Designing a minibinder for C-type lectin 37Da-like from Uranotaenia lowii

Target sequence: MKLIVPLFTFVLLSSAYKFTVPPFAANWHLAHELCSSFGQRLVTVETREKYDKLQTFLKSSDKFTAVCMFWIAASDLAEENTFSWLHTGRLVTFAKWSPKEPFKSKDRERCVRMKHDTATLNTTDFLWGVMPCTNSYYFVCETVEDVISFNG

Starting binder sequence: MTEEEMRELLKENADIPEELERRRRAREAAGRSEPSGEEREREEALSRRAVEIVRMYHRWAQENPDARSSLQ

Backbone model:
């Protein structure tokens, strides 16, 4: 029996994420500039769905190690203690903060990174924290494409 | 510059944030949040070196687009 599904089934508007990790570490400002120079942007993580997909990508990356950190596009640089996404200006509402984060010392930690450290964080998830924007870490660039799919 | 030479520079670049984090943690363990003048100079030099390597990579990658793919 053939289950021939018509070409027209469902029209879905979805975002397809293309993540990359460039092969070098940079401070948060330079990470933003470099992603832009590649025709991409420093990654935003507004939903659990995108967070889960990003974690899967990072865990398959050759930069994945027992302790690793990646810049993402959130900061409170526009207004201290109010975190927003660099490219959209929307407030950070979904977040996976480590315990006690966002924590600030005298060094004015204002930029957000994801961190994998199972031994310290007691999870395999990448949890979020704030660090000085001048620190160098690997970072994630993304290209966001809207994908309209027709199942044929 | 060869792809092998660039790989060594990228390894040096990767070591810099680990070294800076190690220094930050040592200060925290000693109850300090601010680097001394000498510590600051050394850490700023490391940060400048990290940026220099990124600029070298960016230039090299524009000249070597096929080799760039193999490094990512």

All structures and binding effects here are computer predictions, not measurements.

1. Binder S33 lies in a loop, with no steady target contact. Is S33T predicted to bind more tightly, more loosely or the same as the parent sequence, meaning the best design so far? Result: About the same. Threonine only grazes target S105, probably too lightly to matter. The parent is kept.

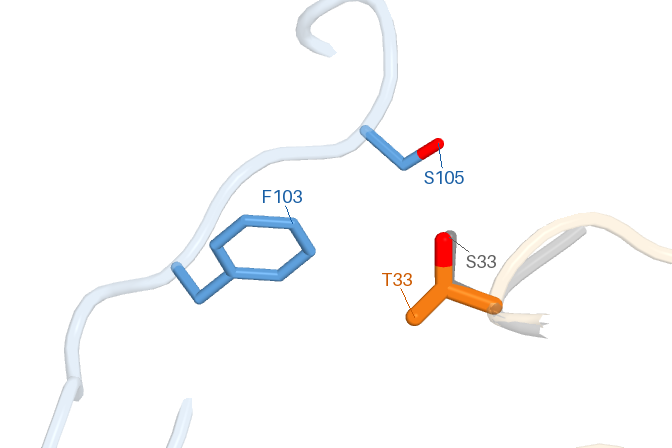
S33T near target F103 and S105, with the old binder laid onto the new pose, the old side chain gray, the new one orange and target residues blue. The close-ups each come from a single predicted structure, whose polar contacts are dashed; the description keeps to bonds found in a majority of the models.

2. Binder Q72, the last residue, brushes target D62. Does the Q72E variant retain less predicted affinity than the parent? Result: No, it retains about the same and is not adopted. Glutamate brushes target F38 instead, suggesting that this tail position contributes little.

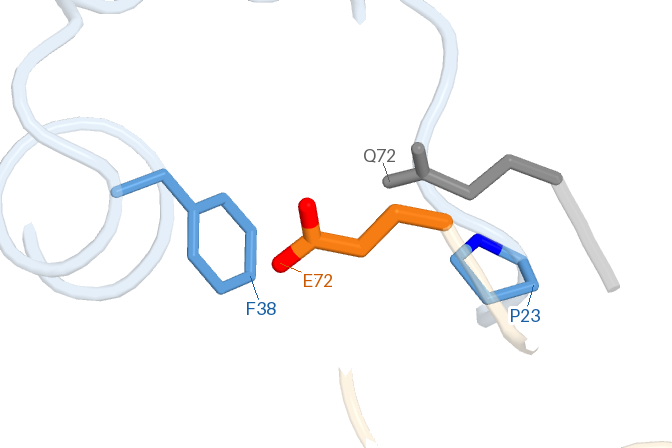
Q72E with target P23 and F38.

3. Binder V54, in helix 2, rests against target F24, L30 and L34. Is it true that V54M would impair recognition? Result: True, predicted recognition is impaired, and the model finds no reliable placement for the binder. Methionine is also hydrophobic, but its long, flexible chain may fit this patch less well than a compact, branched one. Valine stays.

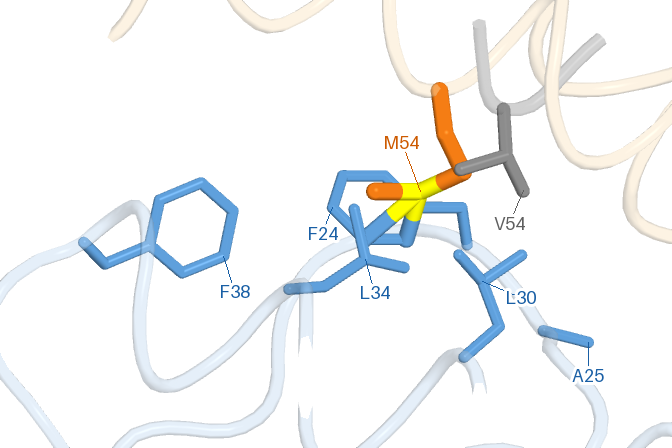
V54M with target F24, A25, L30, L34 and F38.

4. Binder N13, in helix 1, lies against target F24 and A25 and hydrogen-bonds to the A25 backbone, while L71, in the tail, grazes target P23. How does N13A+L71V compare with the parent? Result: It falls far short in predicted affinity, with no dependable pose, and is dropped. Alanine's side chain cannot hydrogen-bond, which is a plausible cause, but L71V may share the blame.

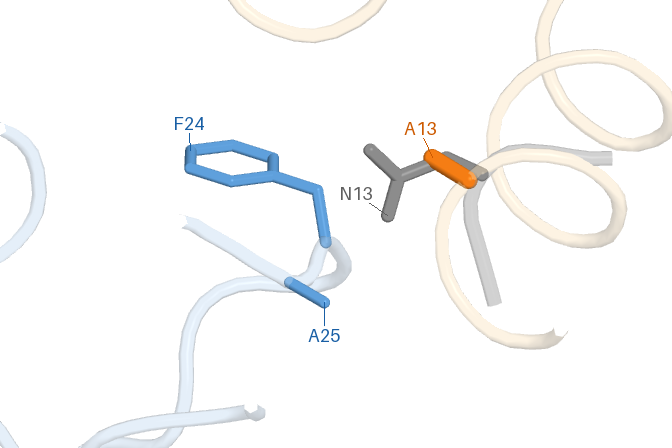
N13A with target F24 and A25, the variant laid onto the earlier design's pose.

5. N13V changes only that asparagine, with its contacts to target F24 and A25. Is the verdict tighter, looser or the same? Result: Predicted binding is looser, and the pose is uncertain. Valine is similar in size but nonpolar, so the hydrogen bond to the target backbone probably matters. Asparagine stays.

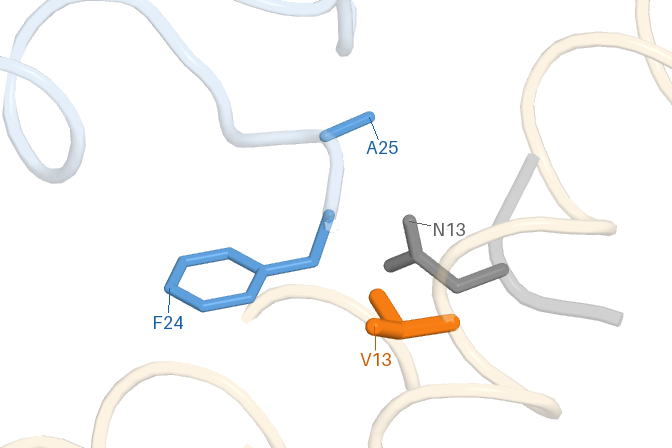
N13V with target F24 and A25.

6. N13H+A14R replaces the same asparagine and its helix neighbor, which lightly touches target Y138. Does this variant retain less affinity than the parent? Result: Yes, it is predicted to retain less, lacks a trustworthy pose and is set aside. Histidine can hydrogen-bond, but its ring may not reproduce asparagine's geometry. The bulky arginine could also be responsible.

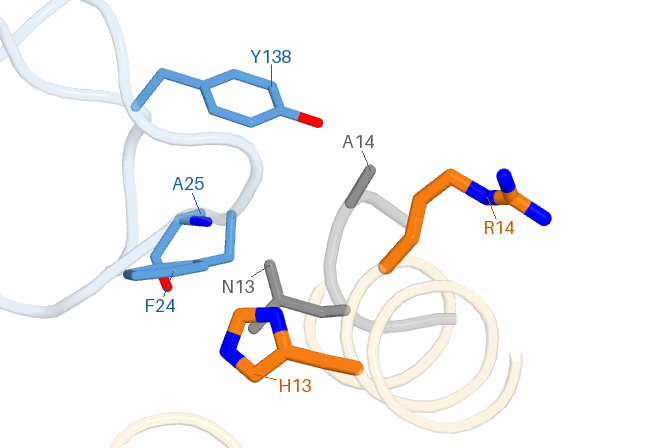
N13H+A14R with target F24, A25 and Y138.

7. In binder helix 2, S47 has no lasting target contact and H58 skims target S37. Would S47Q+H58K impair recognition? Result: No, predicted recognition improves, and this becomes the parent. Q47 lies against target N135 and hydrogen-bonds to S136, including its backbone. K58 forms a salt bridge with target E33 and leans on L34. The binder shifts, bringing its Y57 onto target L34 and its Q72 onto F38, while its V54 leaves F24. Both longer side chains seem to reach new partners, so neither can be credited alone.

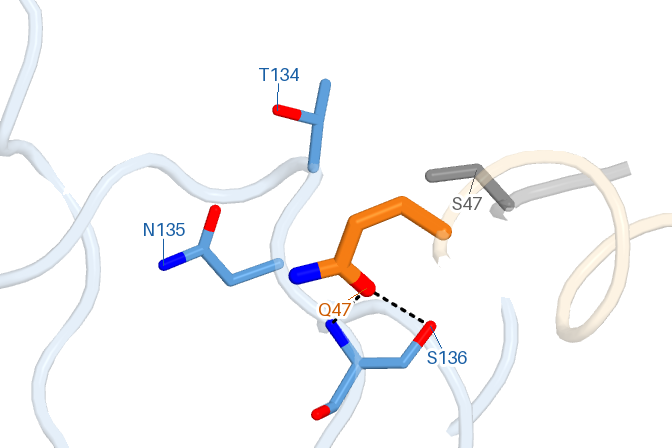
S47Q with target T134, N135 and S136.

8. Binder V51 sits on target L30, and Y57 covers target F24, L34 and F38. How does V51K+Y57W compare with the parent? Result: It matches it closely in predicted affinity, so the parent stands. Tryptophan keeps all three contacts, while lysine only skims target N27 and L30. Position 57 appears to accept another large aromatic, though opposing effects could be cancelling.

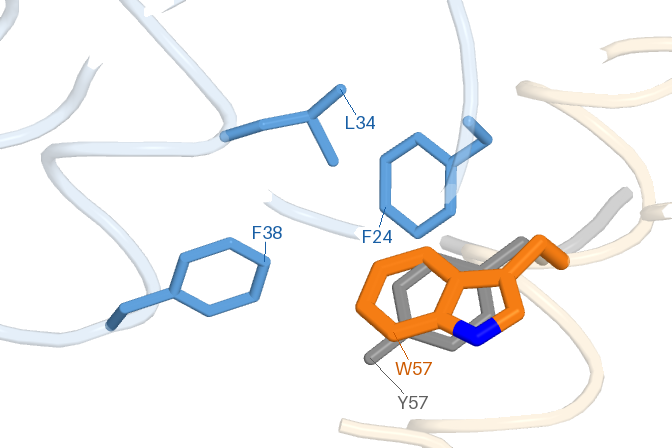
Y57W with target F24, L34 and F38.

9. Binder R25, in helix 1, touches target V67 and forms a salt bridge with D117, while V54 now contacts target A26, L30 and L34. Is R25Q+V54I tighter, looser or the same? Result: About the same by prediction, and the parent is kept. Glutamine loses the salt bridge and barely reaches either partner. Isoleucine meets target F24, L30 and L34, while binder N13 comes off F24. Branched like valine, isoleucine may fit where methionine does not.

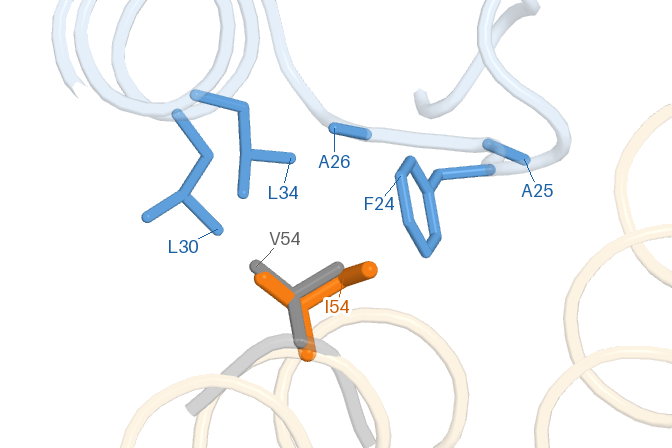
V54I with target F24, A25, A26, L30 and L34.

10. Binder Q47 rests on target N135 and hydrogen-bonds to S136. Does Q47F retain less affinity than the parent? Result: Yes, far less is predicted, and no convincing pose emerges. A bulky ring without hydrogen-bonding groups probably suits this polar target loop poorly. Glutamine stays.

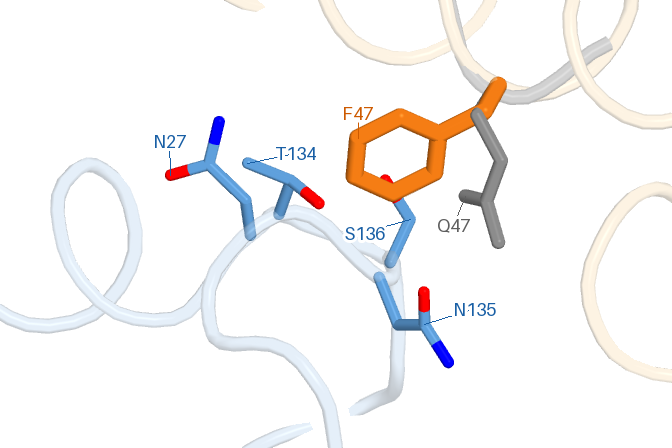
Q47F with target N27, T134, N135 and S136, the variant laid onto the earlier design's pose.

11. Binder L10, in helix 1, presses on target F24. Is it true that L10K would impair recognition? Result: Not true; predicted recognition improves greatly, making this the new parent. Lysine lies along target P23 and F24, despite approaching the like-charged K63. The pose shifts, so that binder M6 and I53 reach F24 and binder Y57 reaches P23. Binder P17 leaves target A25, binder E21 leaves M69, and binder R24 moves away from the like-charged K115. Lysine's hydrocarbon stem can pack while its tip stays in water, and the gain may come from the closer fit around F24.

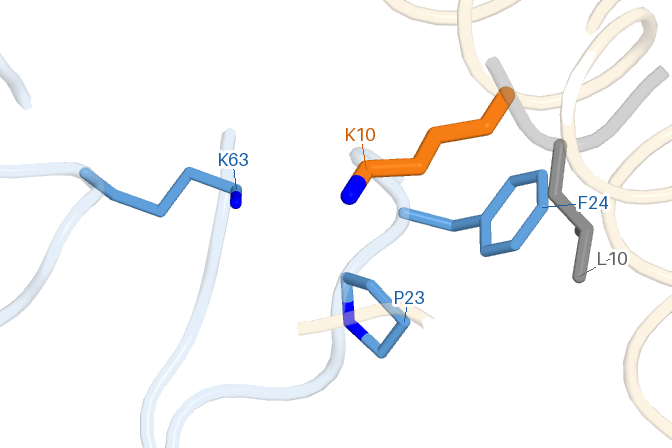
L10K with target P23, F24 and K63.

12. Binder L71 now rests on target P23. How does L71K compare with the parent? Result: It falls far short in predicted affinity and is discarded. Lysine finds no stable contact, and the binder moves. Its M6 leaves target F24 and its P17 trades S136 for A25, while its E21 settles on V67 and M69. Leucine's nonpolar contact probably helps hold the favorable pose.

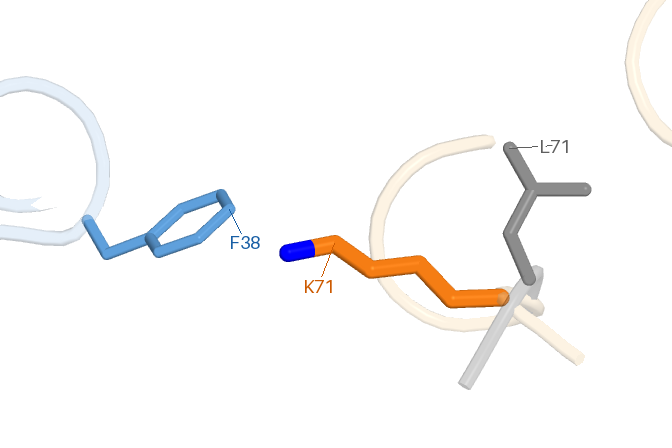
L71K with target F38, the old binder laid onto the new pose.

13. Binder R68, in helix 3, lies against target F38. Does R68A bind more tightly, more loosely or the same? Result: More loosely, according to the prediction. Alanine makes no lasting contact, presumably because it is too short to cover the aromatic ring as arginine does. Arginine stays.

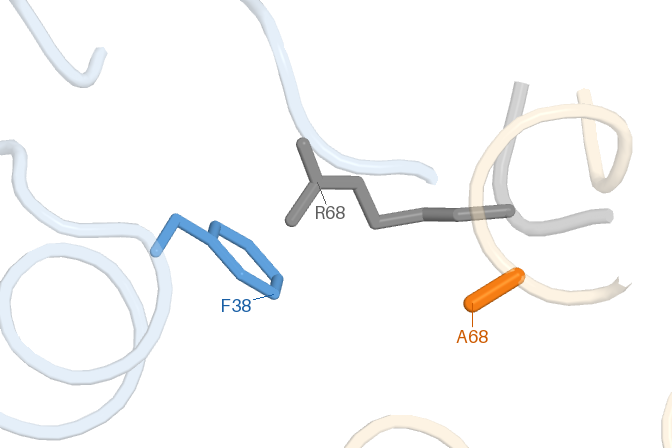
R68A with target F38.

14. Binder P17, within helix 1, sits against target S136. Does P17A retain less affinity than the parent? Result: No, it is predicted to hold more, and it becomes the parent. Alanine only brushes target A25 and S136, but binder E21 gains a hydrogen bond to target Y137 and binder R24 settles on M131. Proline strains helices, so its removal may let this stretch lie better against the target.

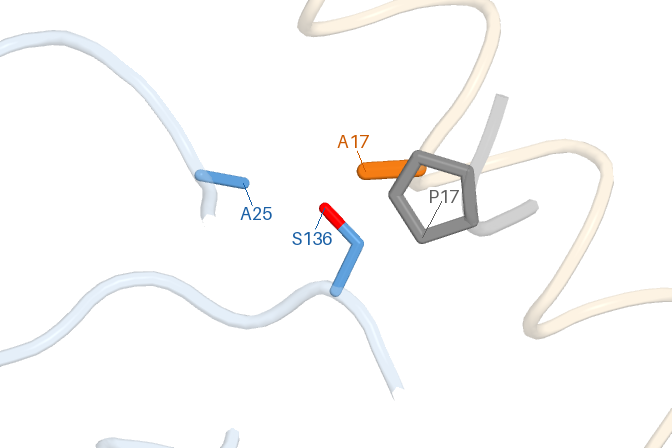
P17A with target A25 and S136.

15. Binder K10 contacts target P23 and F24, close to the positive K63. Would restoring leucine with K10L impair recognition? Result: Yes, predicted recognition is greatly impaired, so lysine stays. Leucine touches both P23 and F24 and removes the like-charge pairing, yet binder M6 and I53 lose F24, and binder V54 loses target A26. Lysine seems to support the surrounding packing, although its own contacts do not show how.

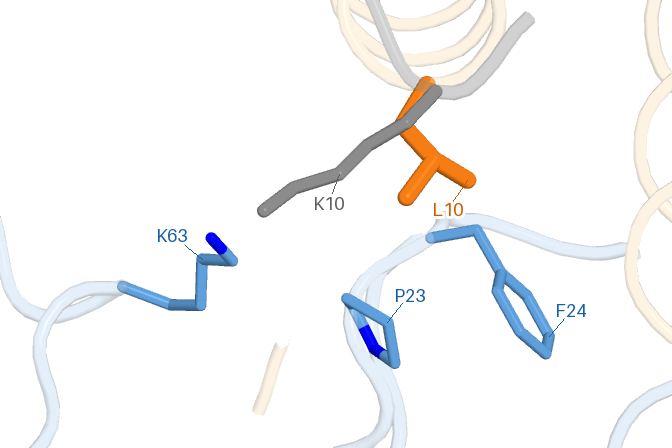
K10L with target P23, F24 and K63.

16. Binder S33 now grazes target K106, and Q72 grazes target P23, D62 and K63. How does S33L+Q72N compare with the parent? Result: The two are closely matched in predicted affinity, and the parent is kept. Leucine rests on target S105, while asparagine skims target V21, P23 and D62. Both positions again look peripheral.

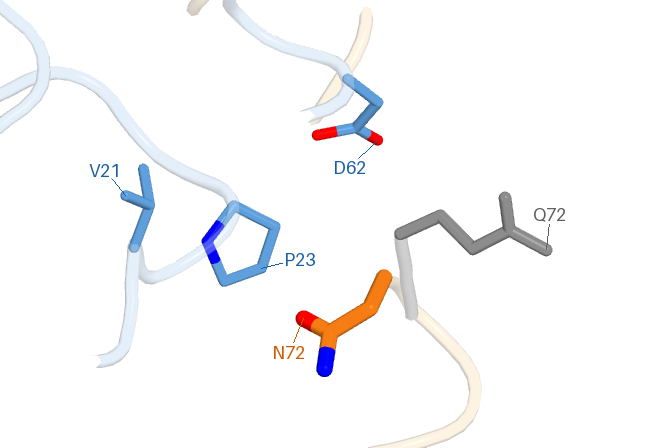
Q72N with target V21, P23 and D62.

The best design overall carries L10K+P17A+S47Q+H58K. It is predicted to bind far better than the starting binder, with a confidently modelled interface.

Final binder sequence: MTEEEMRELKKENADIAEELERRRRAREAAGRSEPSGEEREREEALQRRAVEIVRMYKRWAQENPDARSSLQ

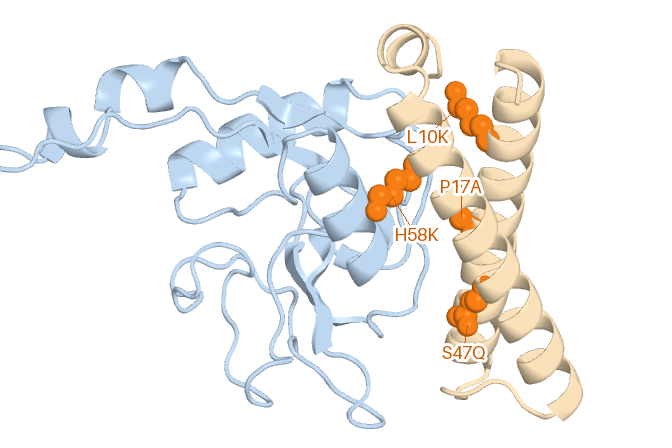
The final complex, with the target pale blue, the binder pale orange and side chains that differ from the start as orange spheres.

The predictions favor a binder that covers the target's nonpolar patch of P23, F24, L30, L34 and F38. Binder M6, K10, N13, I53 and Y57 surround F24, while V51 and V54 cover L30, L71 meets P23, and A61 and R68 meet F38. The preferred side chains are lysine at 10, a branched hydrophobic residue at 54, a large aromatic at 57, arginine at 68 and leucine at 71.

Around this patch, the models favor polar partners: binder N13 for the target A25 backbone, R55 and K58 for target E33, E21 for target Y137, and E34 for target R108. Alanine is preferred to proline at binder position 17. Glutamine does much better than phenylalanine at 47, though it is not among the final design's main contacts, and positions 33 and 72 tolerate the changes tried. The predictions argue against replacing N13, and against leucine at 10, methionine at 54, a bulky aromatic at 47, alanine at 68 and lysine at 71.